# Side-chain substitutions in a minibinder against a Marinobacter DUF6957 protein

The target was a DUF6957 family protein from Marinobacter, or possibly one domain of it.

Target sequence: MKMADTIIKDWFLVCLEYENNIVAQVLWGLVVKDNKGRWQPEDYVCTSKVIKHLADGVFLTKNSRYECSGKGRVVTLEAEAIFELRSGISPEEYLTLKGLKERGFQTD

The starting design was a 91-residue minibinder: NSERPDWRAELIEGRAAGRSLREIIEAVLDEDDYAITPDEAEELVVELMRLAKKAGRDDALRRFAEIFLAEDSSPERAERIRRKAEELLRQ

The site spanned the target's strand at Y44–C46, a helical face bearing F83 and R86, and a further helical stretch from E92 to L100. Structures and substitution effects alike were computed predictions, not measurements. Each step was compared with its parent, the best design up to then.

## Step 1: I25→M, E31→K, A60→H

Binder I25 lay against target Y18, A79, E80, I82 and F83, while E31 and A60 only grazed the target. The variant underperformed in silico. M25 lost target E80 and I82, K31 hydrogen-bonded through its backbone to target R86, and H60 reached target T96 and L100. Flexible methionine may have filled the hydrophobic patch less well than branched isoleucine.

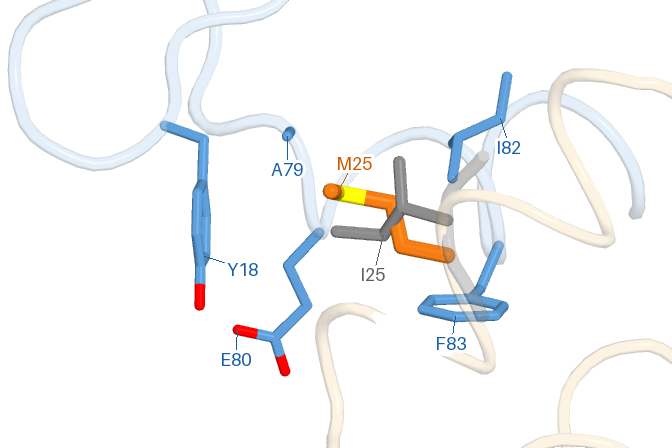
I25→M beside target Y18, I82 and F83, with the old side chain gray, the new one orange and target residues blue. Dashes in these pictures mark polar contacts in a single prediction; a bond that most other predictions lack is treated as absent in the text.

## Step 2: L29→F, A60→E, F64→L

Binder L29 touched target A24 and I82 and bonded backbone to backbone with K49. F64 rested on target E93, T96 and L97, with A60 at the margin. The set was predicted to be strongly deleterious. No reliable pose emerged, leaving crowding at 29 or lost packing at 64 as conjectures.

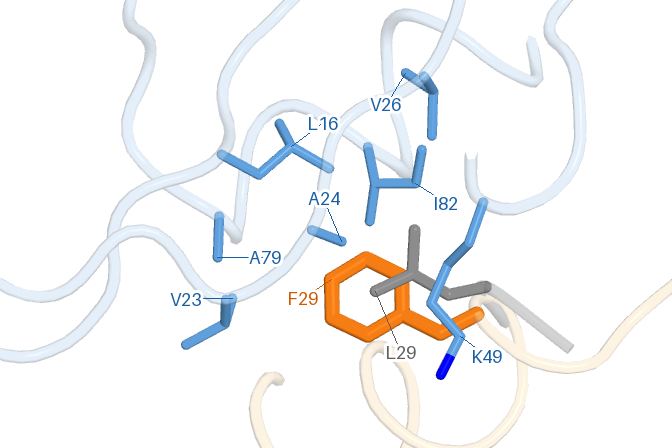
L29→F near target A24, K49 and I82.

## Step 3: R22→N, D33→E

Binder R22 contacted target Y18 and V23. D33 formed a salt bridge with target R38, hydrogen-bonded to S48 and Y66, and lay against W39 and T47. The modelled interface deteriorated. N22 lost target V23, while E33 kept the salt bridge but exchanged target S48 for S64. This polar pocket may suit the shorter acid.

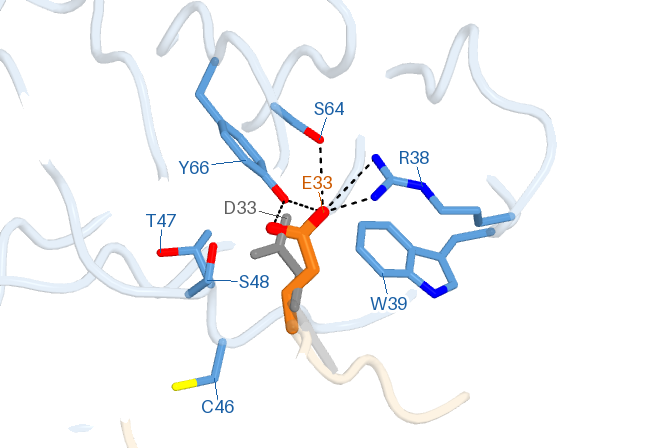
D33→E among target R38, S48, S64 and Y66.

## Step 4: R8→F, I25→L, I36→L

Binder R8 paired with target E84 and leaned on F83, and I25 occupied the neighbouring hydrophobic patch. I36 bonded to the backbone of target Y44 and touched G88. The variant underperformed badly in silico and could not be placed with confidence. Losing a charge pair or reshaping either isoleucine could have contributed.

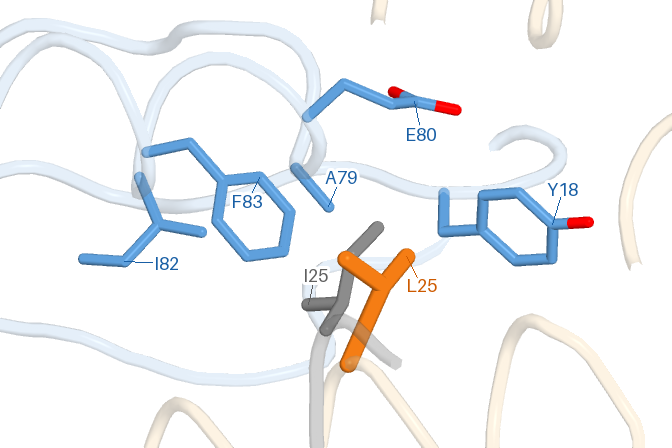
I25→L near target Y18, I82 and F83.

## Step 5: L29→F, I36→L, E71→R

Alongside the binder's L29, beside target I82, and I36, on the target strand, this step changed E71, which hydrogen-bonded to target Y44. The combination was predicted to be highly deleterious, again without a dependable pose. L29→F and I36→L had each appeared in an earlier collapse, though neither had been isolated.

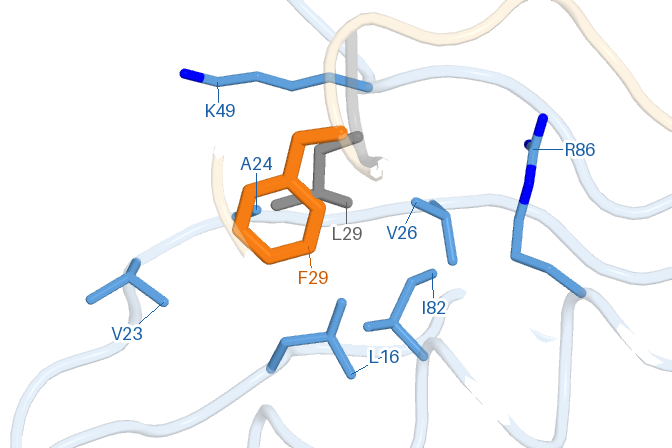
L29→F near target A24, I82 and R86.

## Step 6: D32→S, A60→P, R63→V

The backbone of binder D32 bonded to target R86. A60 skimmed target T96 and L100, and R63 paired with target E92 and touched T96. The modelled interface deteriorated sharply. The binder shifted: S32 kept its bond, V63 met target L100, and P60 brushed target F105. Proline, lacking an amide hydrogen, may have disturbed the binder's fourth helix as the charge pair disappeared.

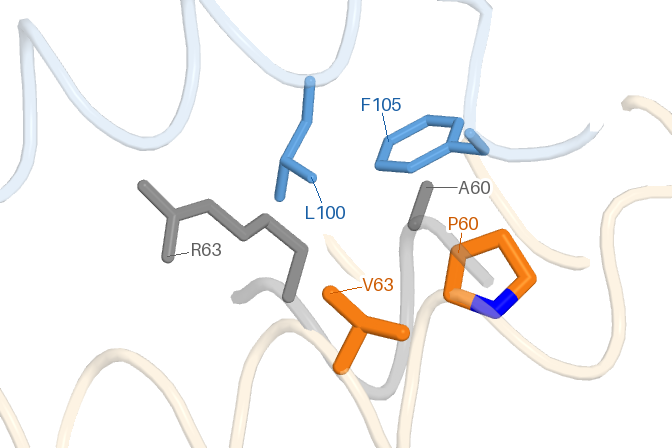
R63→V and A60→P near target L100 and F105, with the old binder laid onto the new pose.

## Step 7: W7→F, E71→R

Binder W7 lay against target F83, R86 and S87 and hydrogen-bonded to the R86 backbone, while E71 engaged target Y44. This pair outperformed the parent in silico and was carried forward. F7 retained target F83 and R86. R71 stretched across target W28, L30 and Y44, hydrogen-bonded to S90 and formed a salt bridge with E93. A long cation plausibly suited this aromatic and acidic surface, although F7 may share the credit. The collapse in step 5 therefore probably came from the other substitutions there.

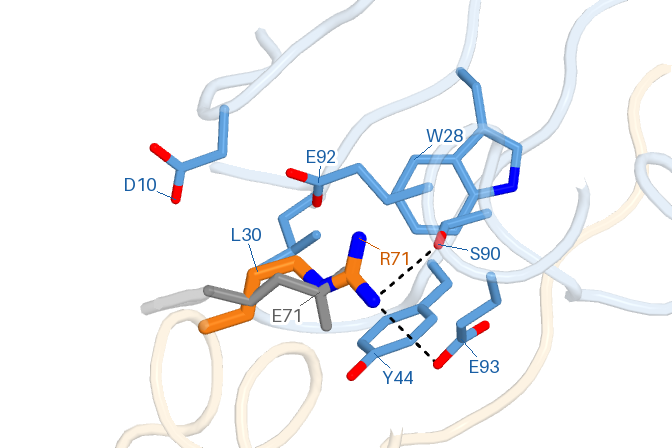
E71→R among target W28, Y44, S90 and E93.

## Step 8: D32→P, D72→T

In the new parent, binder D32 hydrogen-bonded to target N63, and D72 had no stable partner. The pair was predicted to be neutral and was not kept. P32 bonded through its backbone to target R86, and T72 brushed target E42. The side-chain bond to N63 appeared dispensable.

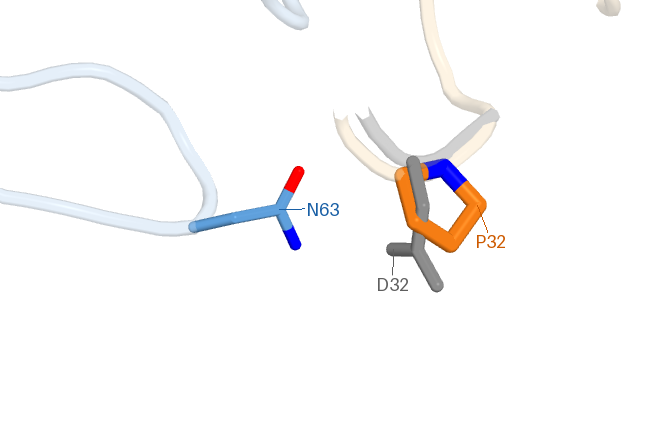
D32→P beside target N63.

## Step 9: E31→F, D32→E, I36→L

Binder E31 grazed target S48 and R86, D32 bonded to target N63, and I36 touched target Y44 and G88. The modelled interface deteriorated severely. F31 and E32 both made backbone bonds to target R86. L36 kept its strand pairing but lost the packing against target Y44. Every variant carrying I36→L had fared very poorly, suggesting a preference for β-branched isoleucine, which favors strands.

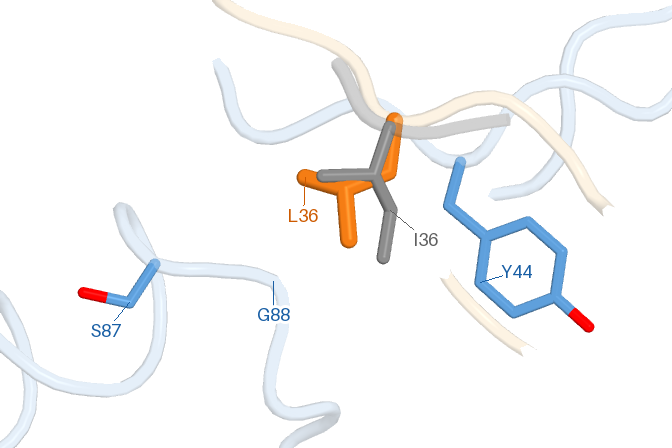
I36→L beside target Y44, S87 and G88.

## Step 10: R4→K, R57→I

Binder R4 lightly touched target R86 and S87, and R57 lay against target L100 and R103. In silico, the variant matched the parent, which was retained. K4 made no lasting contact, I57 kept both neighbours, and binder D59 paired with target R103. Neither peripheral arginine seemed essential.

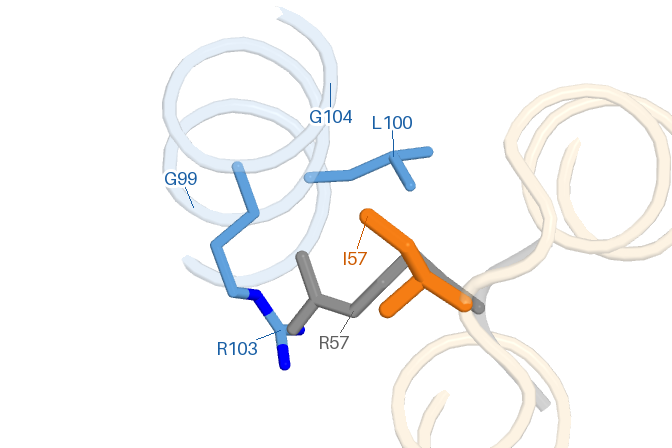
R57→I near target L100 and R103.

## Step 11: L29→Y, F64→L

Binder L29 contacted target A24, K49 and I82, and F64 covered target E93, T96 and L97. These substitutions were predicted to be deleterious. Y29 reached target L16 and V23 but left K49, binder I25 lost target Y18, and L64 no longer reached target L97. The larger ring may have displaced neighbouring packing, while leucine underfilled the space at 64.

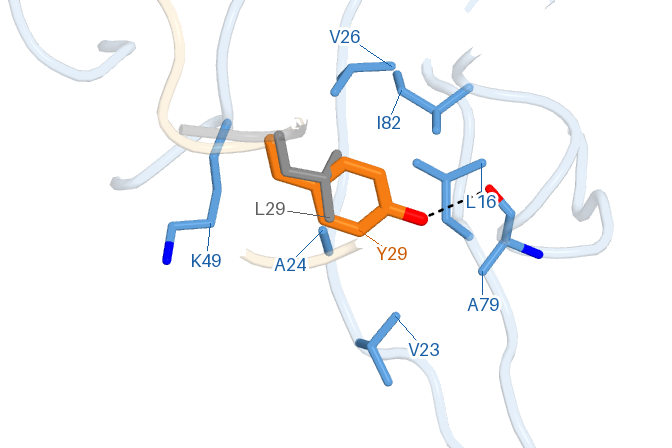
L29→Y among target L16, V23, A24 and I82.

## Step 12: D30→W, A55→V

Binder D30 formed a salt bridge with target K49 and a backbone bond with K62. A55 touched target L100 and F105. The modelled interface was essentially unchanged, and the parent stood. W30 lay against both lysines and kept the backbone bond, while V55 only skimmed target L100. Packing may have replaced the charge pair, or that pair contributed little.

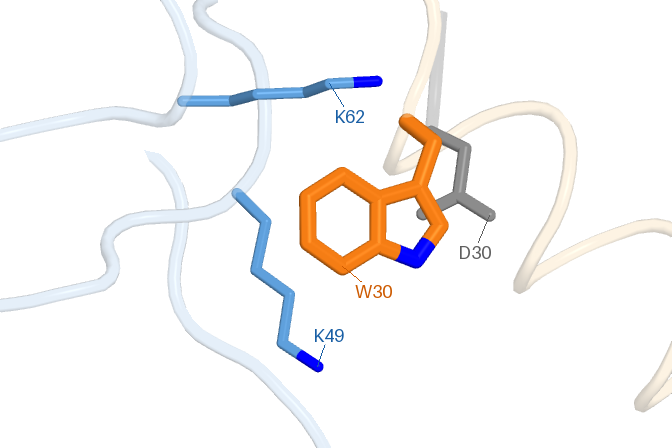
D30→W beside target K49 and K62.

## Step 13: P5→K, L11→A, I67→L

Binder P5 had no stable contact, L11 touched target F83, and I67 lay on target E92 and E93. The set was predicted to be beneficial and became the parent. A11 and L67 kept the same partners, and K5 grazed target S87. Binder F7 gained contact with target S87 and R8 a salt bridge with target E80, while R63 lost its pairing with target E92. The smaller A11 may have let the first helix settle, and leucine generally suits helices better than isoleucine, but the contributions were not separated.

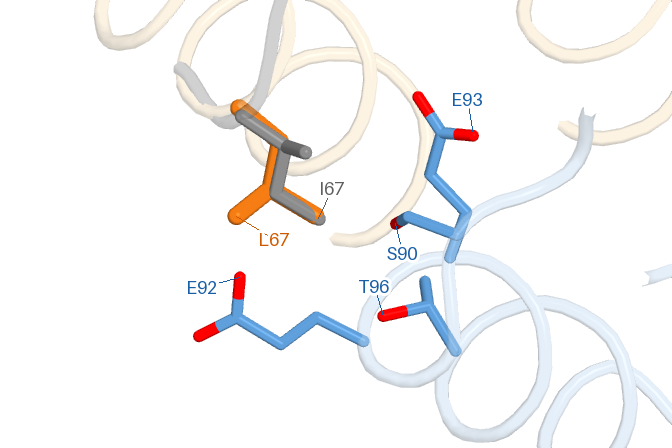
I67→L beside target E92, E93 and T96.

## Step 14: I12→L, L44→K

Binder I12 lay outside the interface, and L44 touched target G88 and I89. The variant performed on a par with the parent in silico and was set aside. L12 remained out of contact, and K44 still met target I89, perhaps using its aliphatic stem in place of leucine.

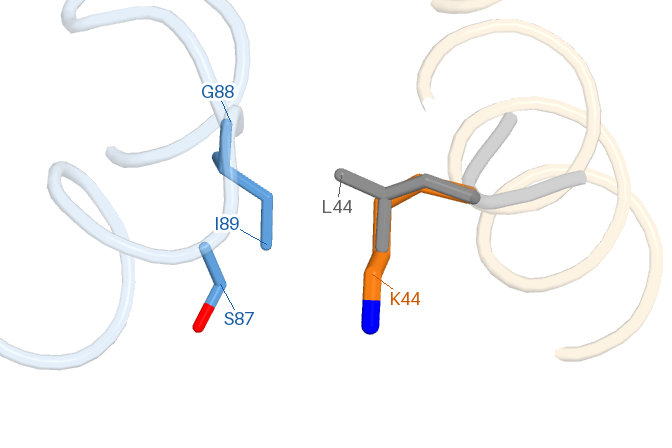
L44→K near target G88 and I89.

## Step 15: L29→D, A41→F

Binder L29 sat against target A24, K49 and I82, and A41 against target Y44. The modelled interface deteriorated markedly. In a shifted pose, D29 paired with target K49 but abandoned the hydrophobic contacts, F41 reached target G88 and E93, and binder R8 lost target E80 and F83. Either charge in a hydrophobic site or bulk beside target Y44 could have moved the binder.

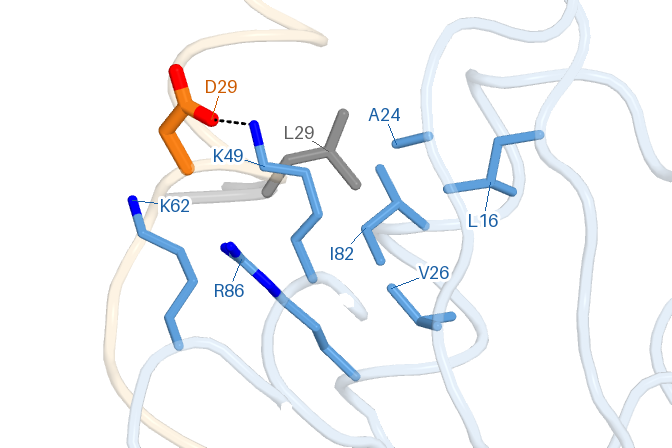
L29→D near target A24, K49, K62 and I82.

## Step 16: K5→Y, D32→L, Y34→Q

Binder K5 brushed target S87, and D32 engaged target N63. Y34 paired with the backbone of target C46 and leaned on R86. The variant fell far short of the parent in silico, yielding no trustworthy pose. Because position 32 had tolerated proline, loss of the ring at 34 was a plausible but unproven cause.

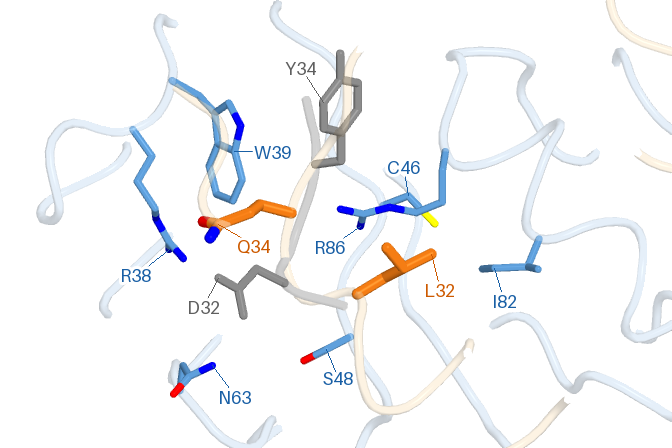
Y34→Q and D32→L near target C46, N63 and R86.

## Step 17: D30→G, D72→T

Binder D30 paired with target K49 and bonded to K62, while D72 lacked a lasting partner. The predicted effect was neutral, so the parent remained. G30 kept the backbone bond to target K62, and T72 stayed unengaged. With both glycine and tryptophan tolerated, the side chain at 30 appeared to matter little.

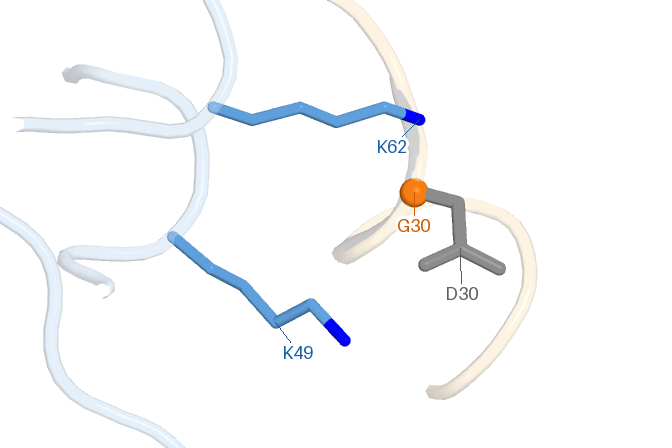
D30→G beside target K49 and K62.

## Step 18: R8→Q, Y34→F, L51→N

Binder R8 bridged target E80 and E84 and touched F83. Y34 met target C46 and R86, and L51 grazed target L97 and L100. The variant underperformed in silico. F34 preserved its contacts, whereas Q8 and N51 lost theirs. Removing the cation from the acidic pair was the likeliest cost, consistent with the poor showing of the R8→F variant.

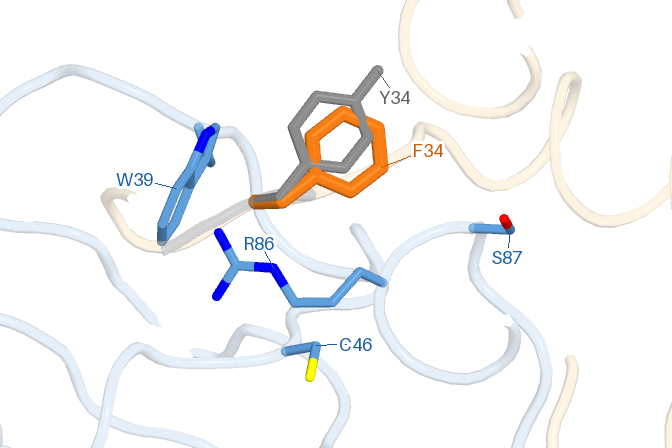
Y34→F near target W39, C46 and R86.

## The resulting design

The best design came from step 13 and carried P5→K, W7→F, L11→A, I67→L and E71→R. It outperformed the starting design in silico, with a confidently predicted interface.

Final sequence: NSERKDFRAEAIEGRAAGRSLREIIEAVLDEDDYAITPDEAEELVVELMRLAKKAGRDDALRRFAELFLARDSSPERAERIRRKAEELLRQ

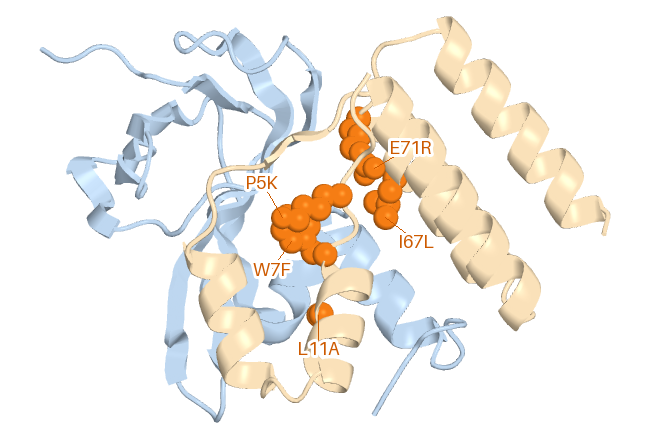
The final complex, with the target pale blue, the binder pale orange and side chains differing from the start as orange spheres.

## What the predictions favored

Substitutions were always made in groups, so positional preferences remained inferences. The predictions favored a short binder strand paired with target Y44–C46, with an aromatic ring at 34 and isoleucine at 36. Just before it, aspartate at 33 fitted the pocket formed by target R38, S48 and Y66.

The hydrophobic surface around target I82 and F83 was best served by the binder's F7, a small residue at 11, I25, V28 and L29. Binder F64 and L67 covered the target helix from E92 to L97. Arginines complemented the target's acids, with binder position 8 facing E80 and E84, and position 71 facing E93 and Y44.

The models argued against aromatic or acidic residues at binder position 29, leucine at 36 or 64, methionine or leucine at 25, glutamate at 33 and loss of the charge at 8. Proline at 60 and bulk at 41 were also suspect. Binder positions 4, 12, 30, 44, 55, 57 and 72 tolerated the replacements tried, with no predicted gain.